Nanobody substitutions against a Mycobacterium tuberculosis fatty-acid-CoA ligase

The nanobody covered a surface of the Mycobacterium tuberculosis fatty-acid-CoA ligase made up of a largely nonpolar strand, the charged turn that follows it, a loop and helix near the N-terminus, and a helix near the C-terminus.

Target sequence: MVDGANHYPEDIEATIQEITGGRVVAIAVPDDRTEKLVTIIELMKRGRTDEEEKNRLRTVKREVASAISRSHRLRVADVVMVAPGSIPVTTSGKVRRSASVERYLHHEFSRLDAMA

Starting nanobody: EVQLVESGGGLVQPGGSLRLSCAASGSTISNYLMAWYRQAPGKGRELVAGITPSGRTYYADSVKGRFTISRDNAKNTLYLQMNSLRPEDTAVYYCAFYDYTDNKVSFKSYWGQGTLVTVSS

The predicted pose of the binder on its target:
């Protein structure tokens, strides 16, 4: 993250939601003296074959990273694509960002694109 | 002002054990994501272990099963127990605290000055 610039997760999440339509959470994950931006995106399966789904996921990842770079001037360090229901939420349905940081650090998200 | 002071480093033989401490002042540690990093001579700084506010721990593969991160909230202190030490564990060890209270995709970090661990015959 750059010099006193503030980026609110809701703005980043909204940019991604215009592409993907589903639940999204944007989090900062520590990396030495800096932080890295991680986005976790719930996606419904759309491909008719495994190959079609892999290609679709690759395209989504590229489009999300590009949109965040253009709209927010941020580099996305990791785009985590997961099944619906994977992102922790409050009882009112709001995303739980601190819980998502913990799940990410413990490798508890089942990534859709790890099925290679 | 948050200040972190590491201690417990020293010279130890391979197979030995050390316990590092990171005493915090100026803030209560239970609200932070906390971690130990290390930097060997001529190398970049690397994650060793971390502990989340909920108390869950995570480790670099190179130290799993040998090192244990813990904290004592009453003493405001983070610990790293290092067992079965190897020459490749030789490094300056740093504690780091990460403050997530601002609900932003950024955070403030606090760092100690480091404590040297040398594992040598």
């Amino acid at each position: 993250m750059v010099d006193g610039a503030n980026h609110y997760p809701e703005d980043i999440e909204a940019t991604i939601q215009e592409i993907t339509g589903g639940r999204v959470v944007a989090i900062a994950v520590p990396d030495d003296r800096t932080e890295k931006l991680v986005t976790i995106i719930e996606l419904m399966k759309r491909g008719r074959t495994d190959e079609e789904e892999k290609n679709r996921l690759r395209t989504v990842k590229r489009e999300v990273a590009s949109a965040i770079s253009r709209s927010h001037r941020l580099r996305v360090a990791d785009v985590v694509m997961v099944a619906p229901g994977s992102i922790p939420v409050t009882t009112s349905g709001k995303v739980r960002r601190s819980a998502s940081v913990e799940r990410y650090l413990h490798h508890e998200f089942s990534r859709l694109d790890a099925m290679a | 002002e948050v200040q972190l002071v590491e201690s417990g480093g020293g010279l130890v033989q391979p197979g030995g054990s050390l316990r590092l401490s990171c005493a915090a002042s100026g803030s209560t540690i239970s609200n932070y994501l906390m971690a130990w990093y290390r930097q060997a001579p001529g190398k970049g700084r690397e994650l060793v272990a971390g502990i989340t506010p909920s108390g869950r721990t995570y480790y670099a593969d190179s130290v799993k099963g040998r090192f244990t991160i813990s904290r004592d909230n009453a003493k405001n202190t983070l610990y790293l127990q290092m067992n079965s030490l190897r020459p490749e564990d030789t490094a300056v060890y740093y504690c780091a605290f990460y403050d997530y209270t601002d609900n932003k995709v950024s955070f403030k970090s606090y760092w100690g000055q480091g404590t040297l661990v040398t594992v040598s015959s």

At the start, CDR3 lay across target N6 to I12 and A26 to P30, CDR2 met target E102 to E108, and the framework faced target D32 and R33. Numbering is sequential along each chain and follows no antibody scheme. All structures and binding effects here were computed, and would need to be confirmed by experiment.

The binder substitution V105→I, in CDR3, improved predicted binding over the starting design. Valine had made a backbone-to-backbone hydrogen bond with target H7 and rested against H7, P9, I12 and A26. Isoleucine kept all this and also reached target I27 and L37, perhaps filling the nonpolar patch more fully. Elsewhere, binder D102 met target R97, and binder Y100 lost its hydrogen bond to target A28. This mutant became the current lead.

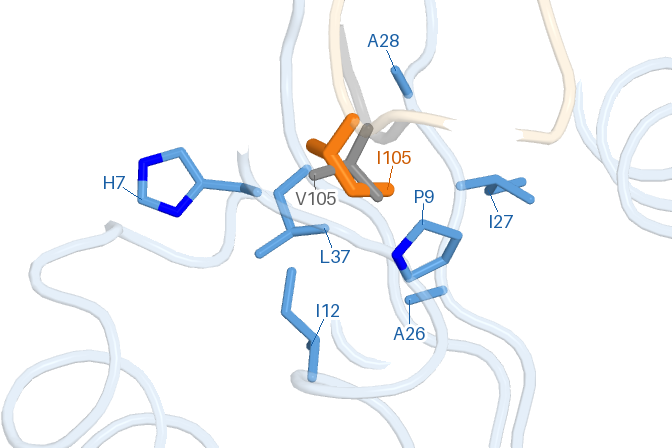
V105→I, with the old side chain in gray, the new one in orange, and target residues including H7, P9, I12, I27 and L37 in blue. Here and below, any dashes link polar atoms that lie close in one sampled model; the text goes by what most predictions agree on, which may be fewer bonds.

S54→K, in CDR2, sharply reduced predicted binding. Serine had hydrogen-bonded to target E102. Although lysine could in principle pair with that glutamate, the mutant could not be placed reliably on the target. The long side chain may not have fitted where a small hydroxyl did, and serine was kept.

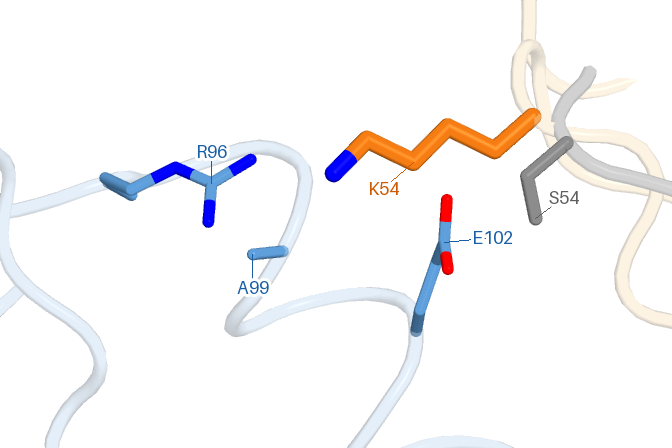
S54→K beside target R96, A99 and E102.

F107→Y, in CDR3, was predicted to be very harmful. Phenylalanine had lain against target V29, P30 and E35, whereas the tyrosine mutant gave no dependable bound arrangement. The added hydroxyl may have lacked room or a polar partner, but there were no new contacts to confirm this. The lead was unchanged.

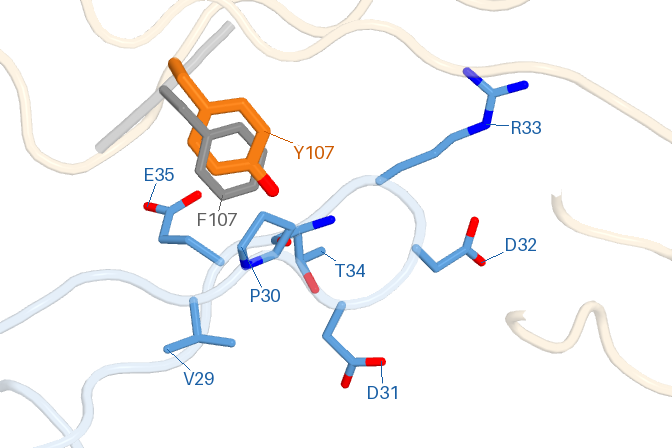
F107→Y, laid onto the earlier design's pose, with target V29 through E35.

Predicted binding improved with P53→F in CDR2. Proline had only grazed target E102, while the phenyl ring settled against target S98 and V101, plausibly covering helix surface that proline could not reach. Binder Y100 regained its hydrogen bond to target A28 and binder K104 gained one to target N6, while binder D102 lost contact with target R97. The substitution was carried forward.

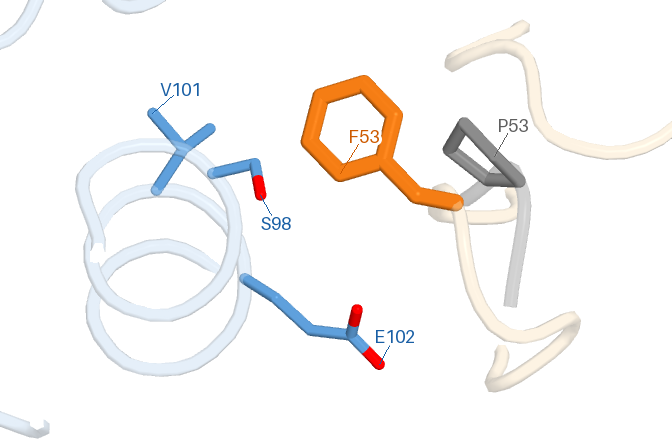
P53→F with target S98, V101 and E102.

Y58→L, also in CDR2, was predicted to be helpful. Both tyrosine and leucine leaned on target L105 and H106, so the contacts did not explain the gain. A smaller aliphatic side chain may simply have suited this end of the helix better. Leucine joined the current lead.

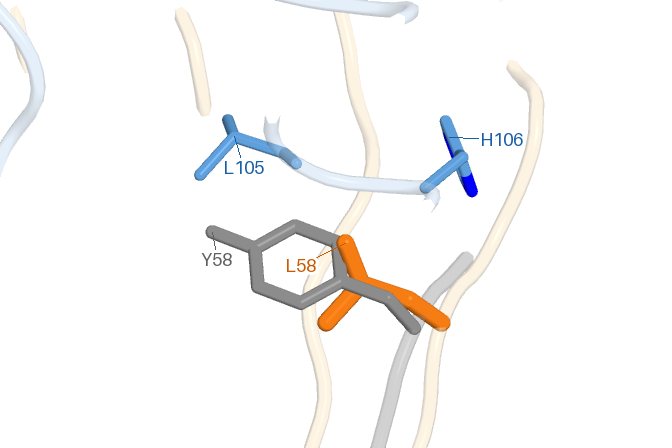
Y58→L next to target L105 and H106.

N103→D, in CDR3, left predicted binding essentially unchanged. Asparagine had hydrogen-bonded to target E10, whereas aspartate only brushed target Y8 and P9. A carboxylate is a poor partner for glutamate, which could explain the missing bond, but the loss appeared to cost little. The lead retained asparagine.

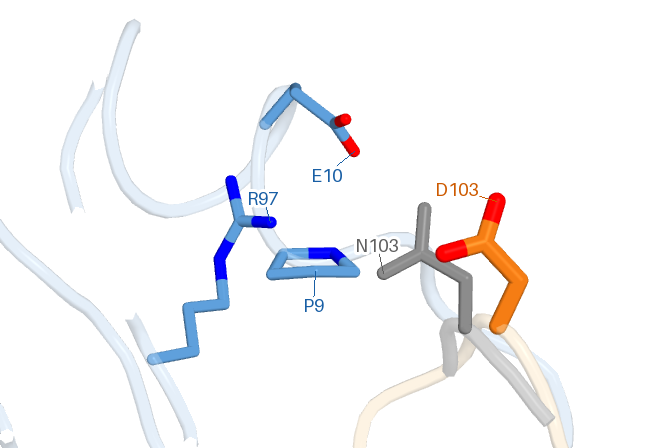
N103→D near target P9, E10 and R97.

With T52→N in CDR2, predicted binding was greatly reduced. In the current lead, threonine hydrogen-bonded to target E102 and H106 and nestled against both, as well as target L105. No trustworthy complex emerged for the mutant. Asparagine is also polar, but its longer, flat amide probably could not reproduce the fit of threonine's hydroxyl and methyl groups. Threonine stayed.

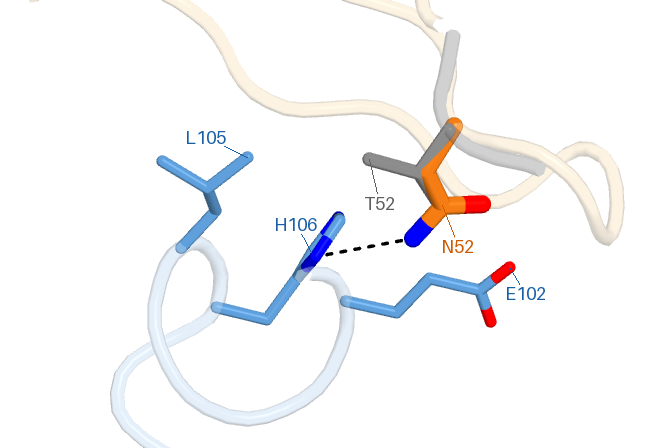
T52→N with target E102, L105 and H106.

I105→F, in CDR3, was predicted to be harmless but brought no advantage. The ring kept target P9, A26, I27 and L37 and added V2 and A28, but gave up I12 and H7, including the backbone hydrogen bond. Binder T52, N103 and K104 also lost contacts with target E102, E10 and Y8, respectively. Gains and losses may have cancelled, and isoleucine was retained.

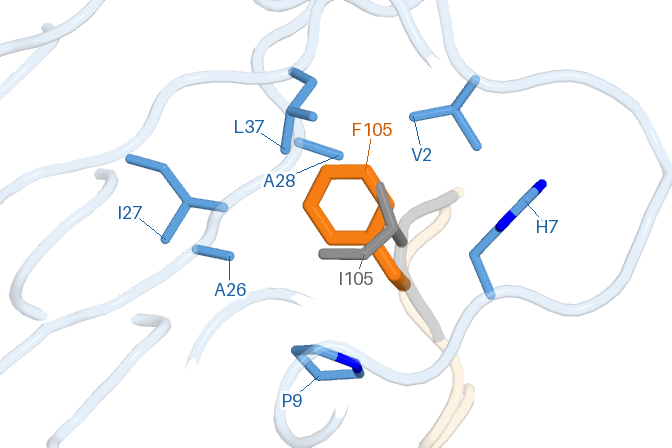
I105→F among target V2, H7, P9, A26, I27, A28 and L37.

The CDR3 substitution F107→L improved predicted binding. Phenylalanine had touched target A28, V29, P30 and E35. Leucine let go of V29, kept the rest and added a hydrogen bond from its backbone to E35, while binder N103 came against target P9. The smaller side chain may have let the backbone settle while still covering nonpolar surface. This mutant became the current lead.

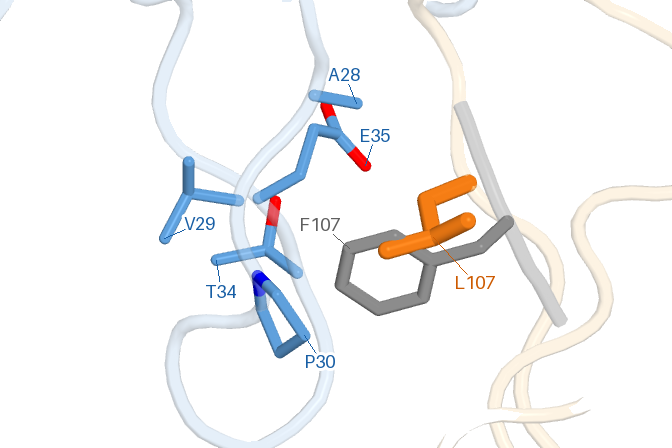
F107→L against target A28, V29, P30, T34 and E35.

Y98→W, in CDR3, was predicted to be harmful. Tyrosine had rested on target P30 and hydrogen-bonded to the backbone of target D32. Tryptophan spread over target P30, D32, R33 and T34 but lacked that bond, and binder Y37 no longer pressed against D32. Wider contact apparently did not compensate for a well-placed hydroxyl, so tyrosine remained.

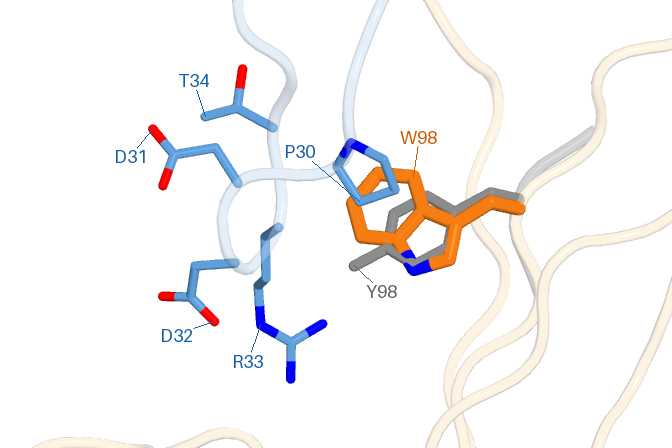
Y98→W beside target P30 through T34.

Shortening a CDR3 side chain with L107→A strongly reduced predicted binding. Alanine kept the backbone hydrogen bond to target E35 but lost leucine's packing against target A28, P30 and E35. Binder S106 gained a hydrogen bond to E35, but the salt bridge from binder R45 to target D32 disappeared, as did links from binder T52 and F53 to target H106 and V101, respectively. The position seemed to need nonpolar bulk, and leucine was kept.

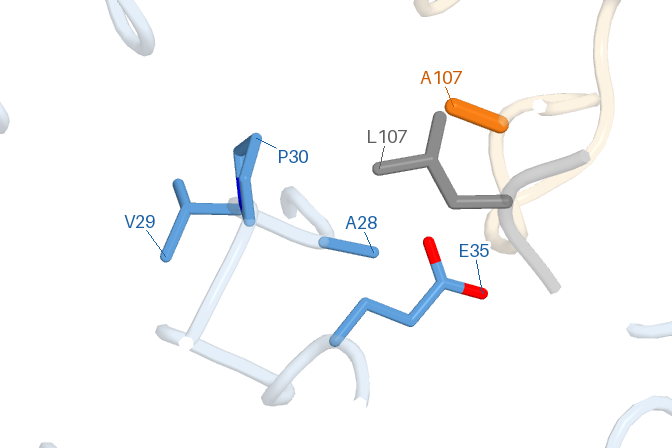
L107→A with target A28, V29, P30 and E35.

Y100→A, in CDR3, was predicted to be highly damaging. Tyrosine had hydrogen-bonded to the backbone of target A28 and touched both A28 and V101, bridging strand and helix. Alanine made no lasting contact. Binder Y32 took over similar contacts, yet binder T52, F53 and S54 each lost an interaction with the target helix, suggesting that Y100 also helped seat CDR2. The mutant was set aside.

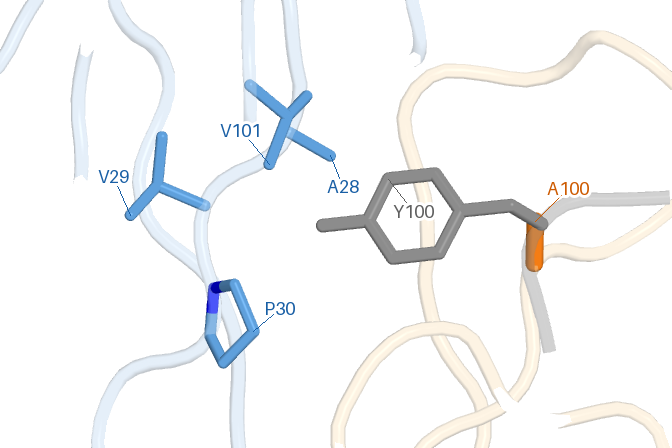
Y100→A near target A28, V29, P30 and V101.

Predicted binding was about the same after K104→V in CDR3. Lysine and valine both lay against target N6 and Y8, which suggested that this contact required neither a positive charge nor a long side chain. The current lead kept lysine.

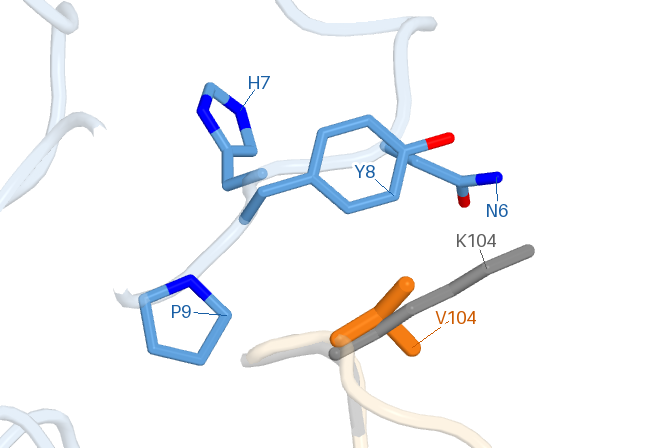
K104→V alongside target N6, H7, Y8 and P9.

I105→V, which restored the starting CDR3 residue, made no appreciable difference to predicted binding. Valine kept the backbone hydrogen bond with target H7 and contact with H7, P9, I12 and L37, but lost A26 and I27. Isoleucine's earlier advantage thus did not recur, possibly because it depended on the rest of the interface, which had since changed. Isoleucine stayed in the lead.

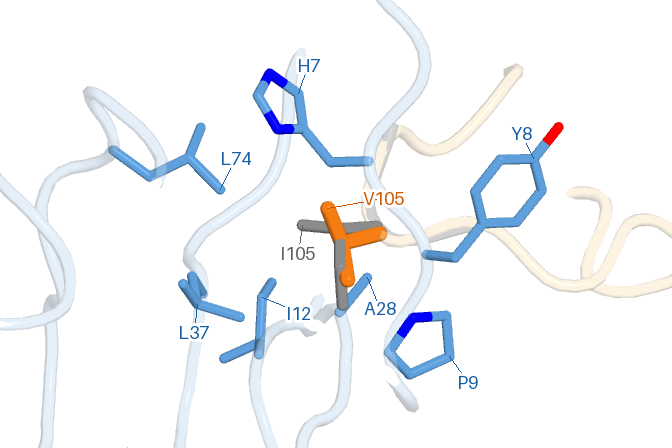
I105→V among target residues including H7, P9, I12, A28 and L37.

S106→T, in CDR3, was predicted to be neutral. Serine had only skimmed target A5, H7 and E35, and threonine was similarly loose against A5 and E35. The extra methyl group probably had little to engage, and it was not adopted.

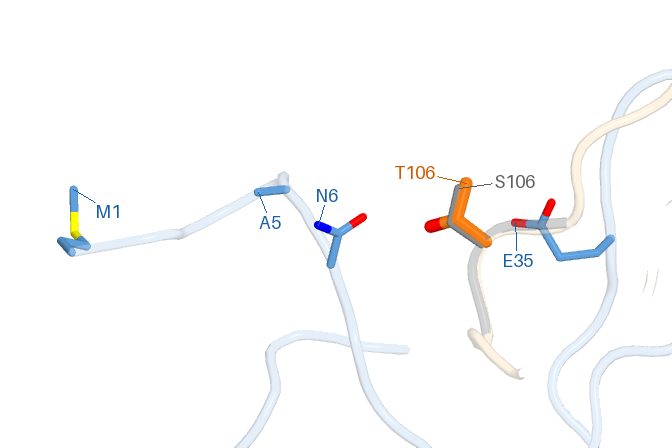
S106→T near target M1, A5, N6 and E35.

Y98→R, in CDR3, reduced predicted binding by a wide margin. Tyrosine had covered target P30 and hydrogen-bonded to the backbone of target D32, whereas the arginine mutant had no reliable placement. Despite the acidic residues nearby, a flexible cation seemed unable to replace the ring and its hydroxyl. Tyrosine was retained.

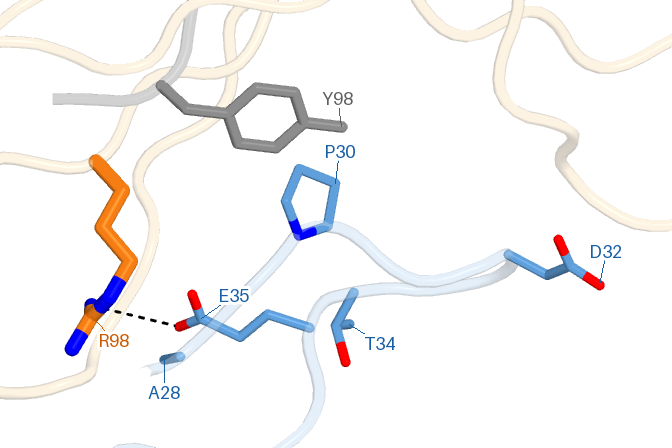
Y98→R with target A28, P30, D32, T34 and E35.

The best design overall carried P53→F, Y58→L, V105→I and F107→L. Its predicted binding was greatly improved over the start, and its interface was modelled with confidence.

Final nanobody: EVQLVESGGGLVQPGGSLRLSCAASGSTISNYLMAWYRQAPGKGRELVAGITFSGRTLYADSVKGRFTISRDNAKNTLYLQMNSLRPEDTAVYYCAFYDYTDNKISLKSYWGQGTLVTVSS

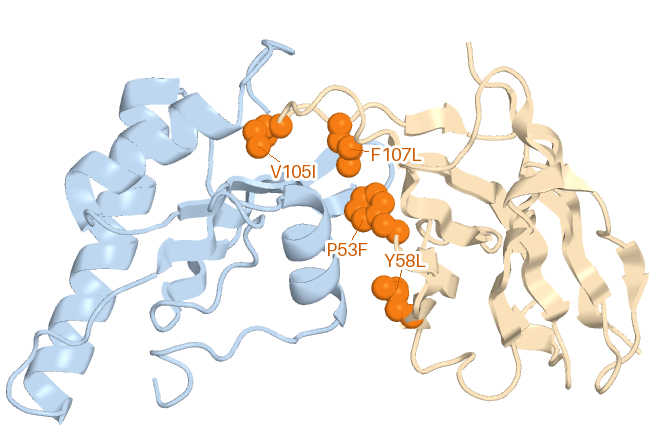
The whole final complex, with the target in pale blue, the binder in pale orange, and side chains that differ from the start as orange spheres.

Along the target's strand and turn, the predictions favored tyrosines at binder positions 98 and 100, each combining ring contact with a hydrogen bond to the target backbone. Binder 107 needed a nonpolar side chain of moderate size, with leucine ahead of phenylalanine. Binder 105 accepted valine, isoleucine or phenylalanine, with isoleucine preferred only in the starting background. Binder L33 on target P30, and framework Y37, R45 and W111 around target D32 and R33, completed this side of the interface but were not varied.

Against the target's C-terminal helix, the predictions favored small hydroxyl residues at binder 52 and 54 for hydrogen bonding to target E102, flanked by phenylalanine at binder 53 and leucine at 58. Binder 103, 104 and 106 tolerated the substitution tried at each. The changes to avoid in the binder were alanine at 100 or 107, tyrosine at 107, tryptophan or arginine at 98, asparagine at 52 and lysine at 54. Near this target's acidic residues, the predictions favored keeping a well-fitted hydrogen bond over replacing it with a long, positively charged side chain.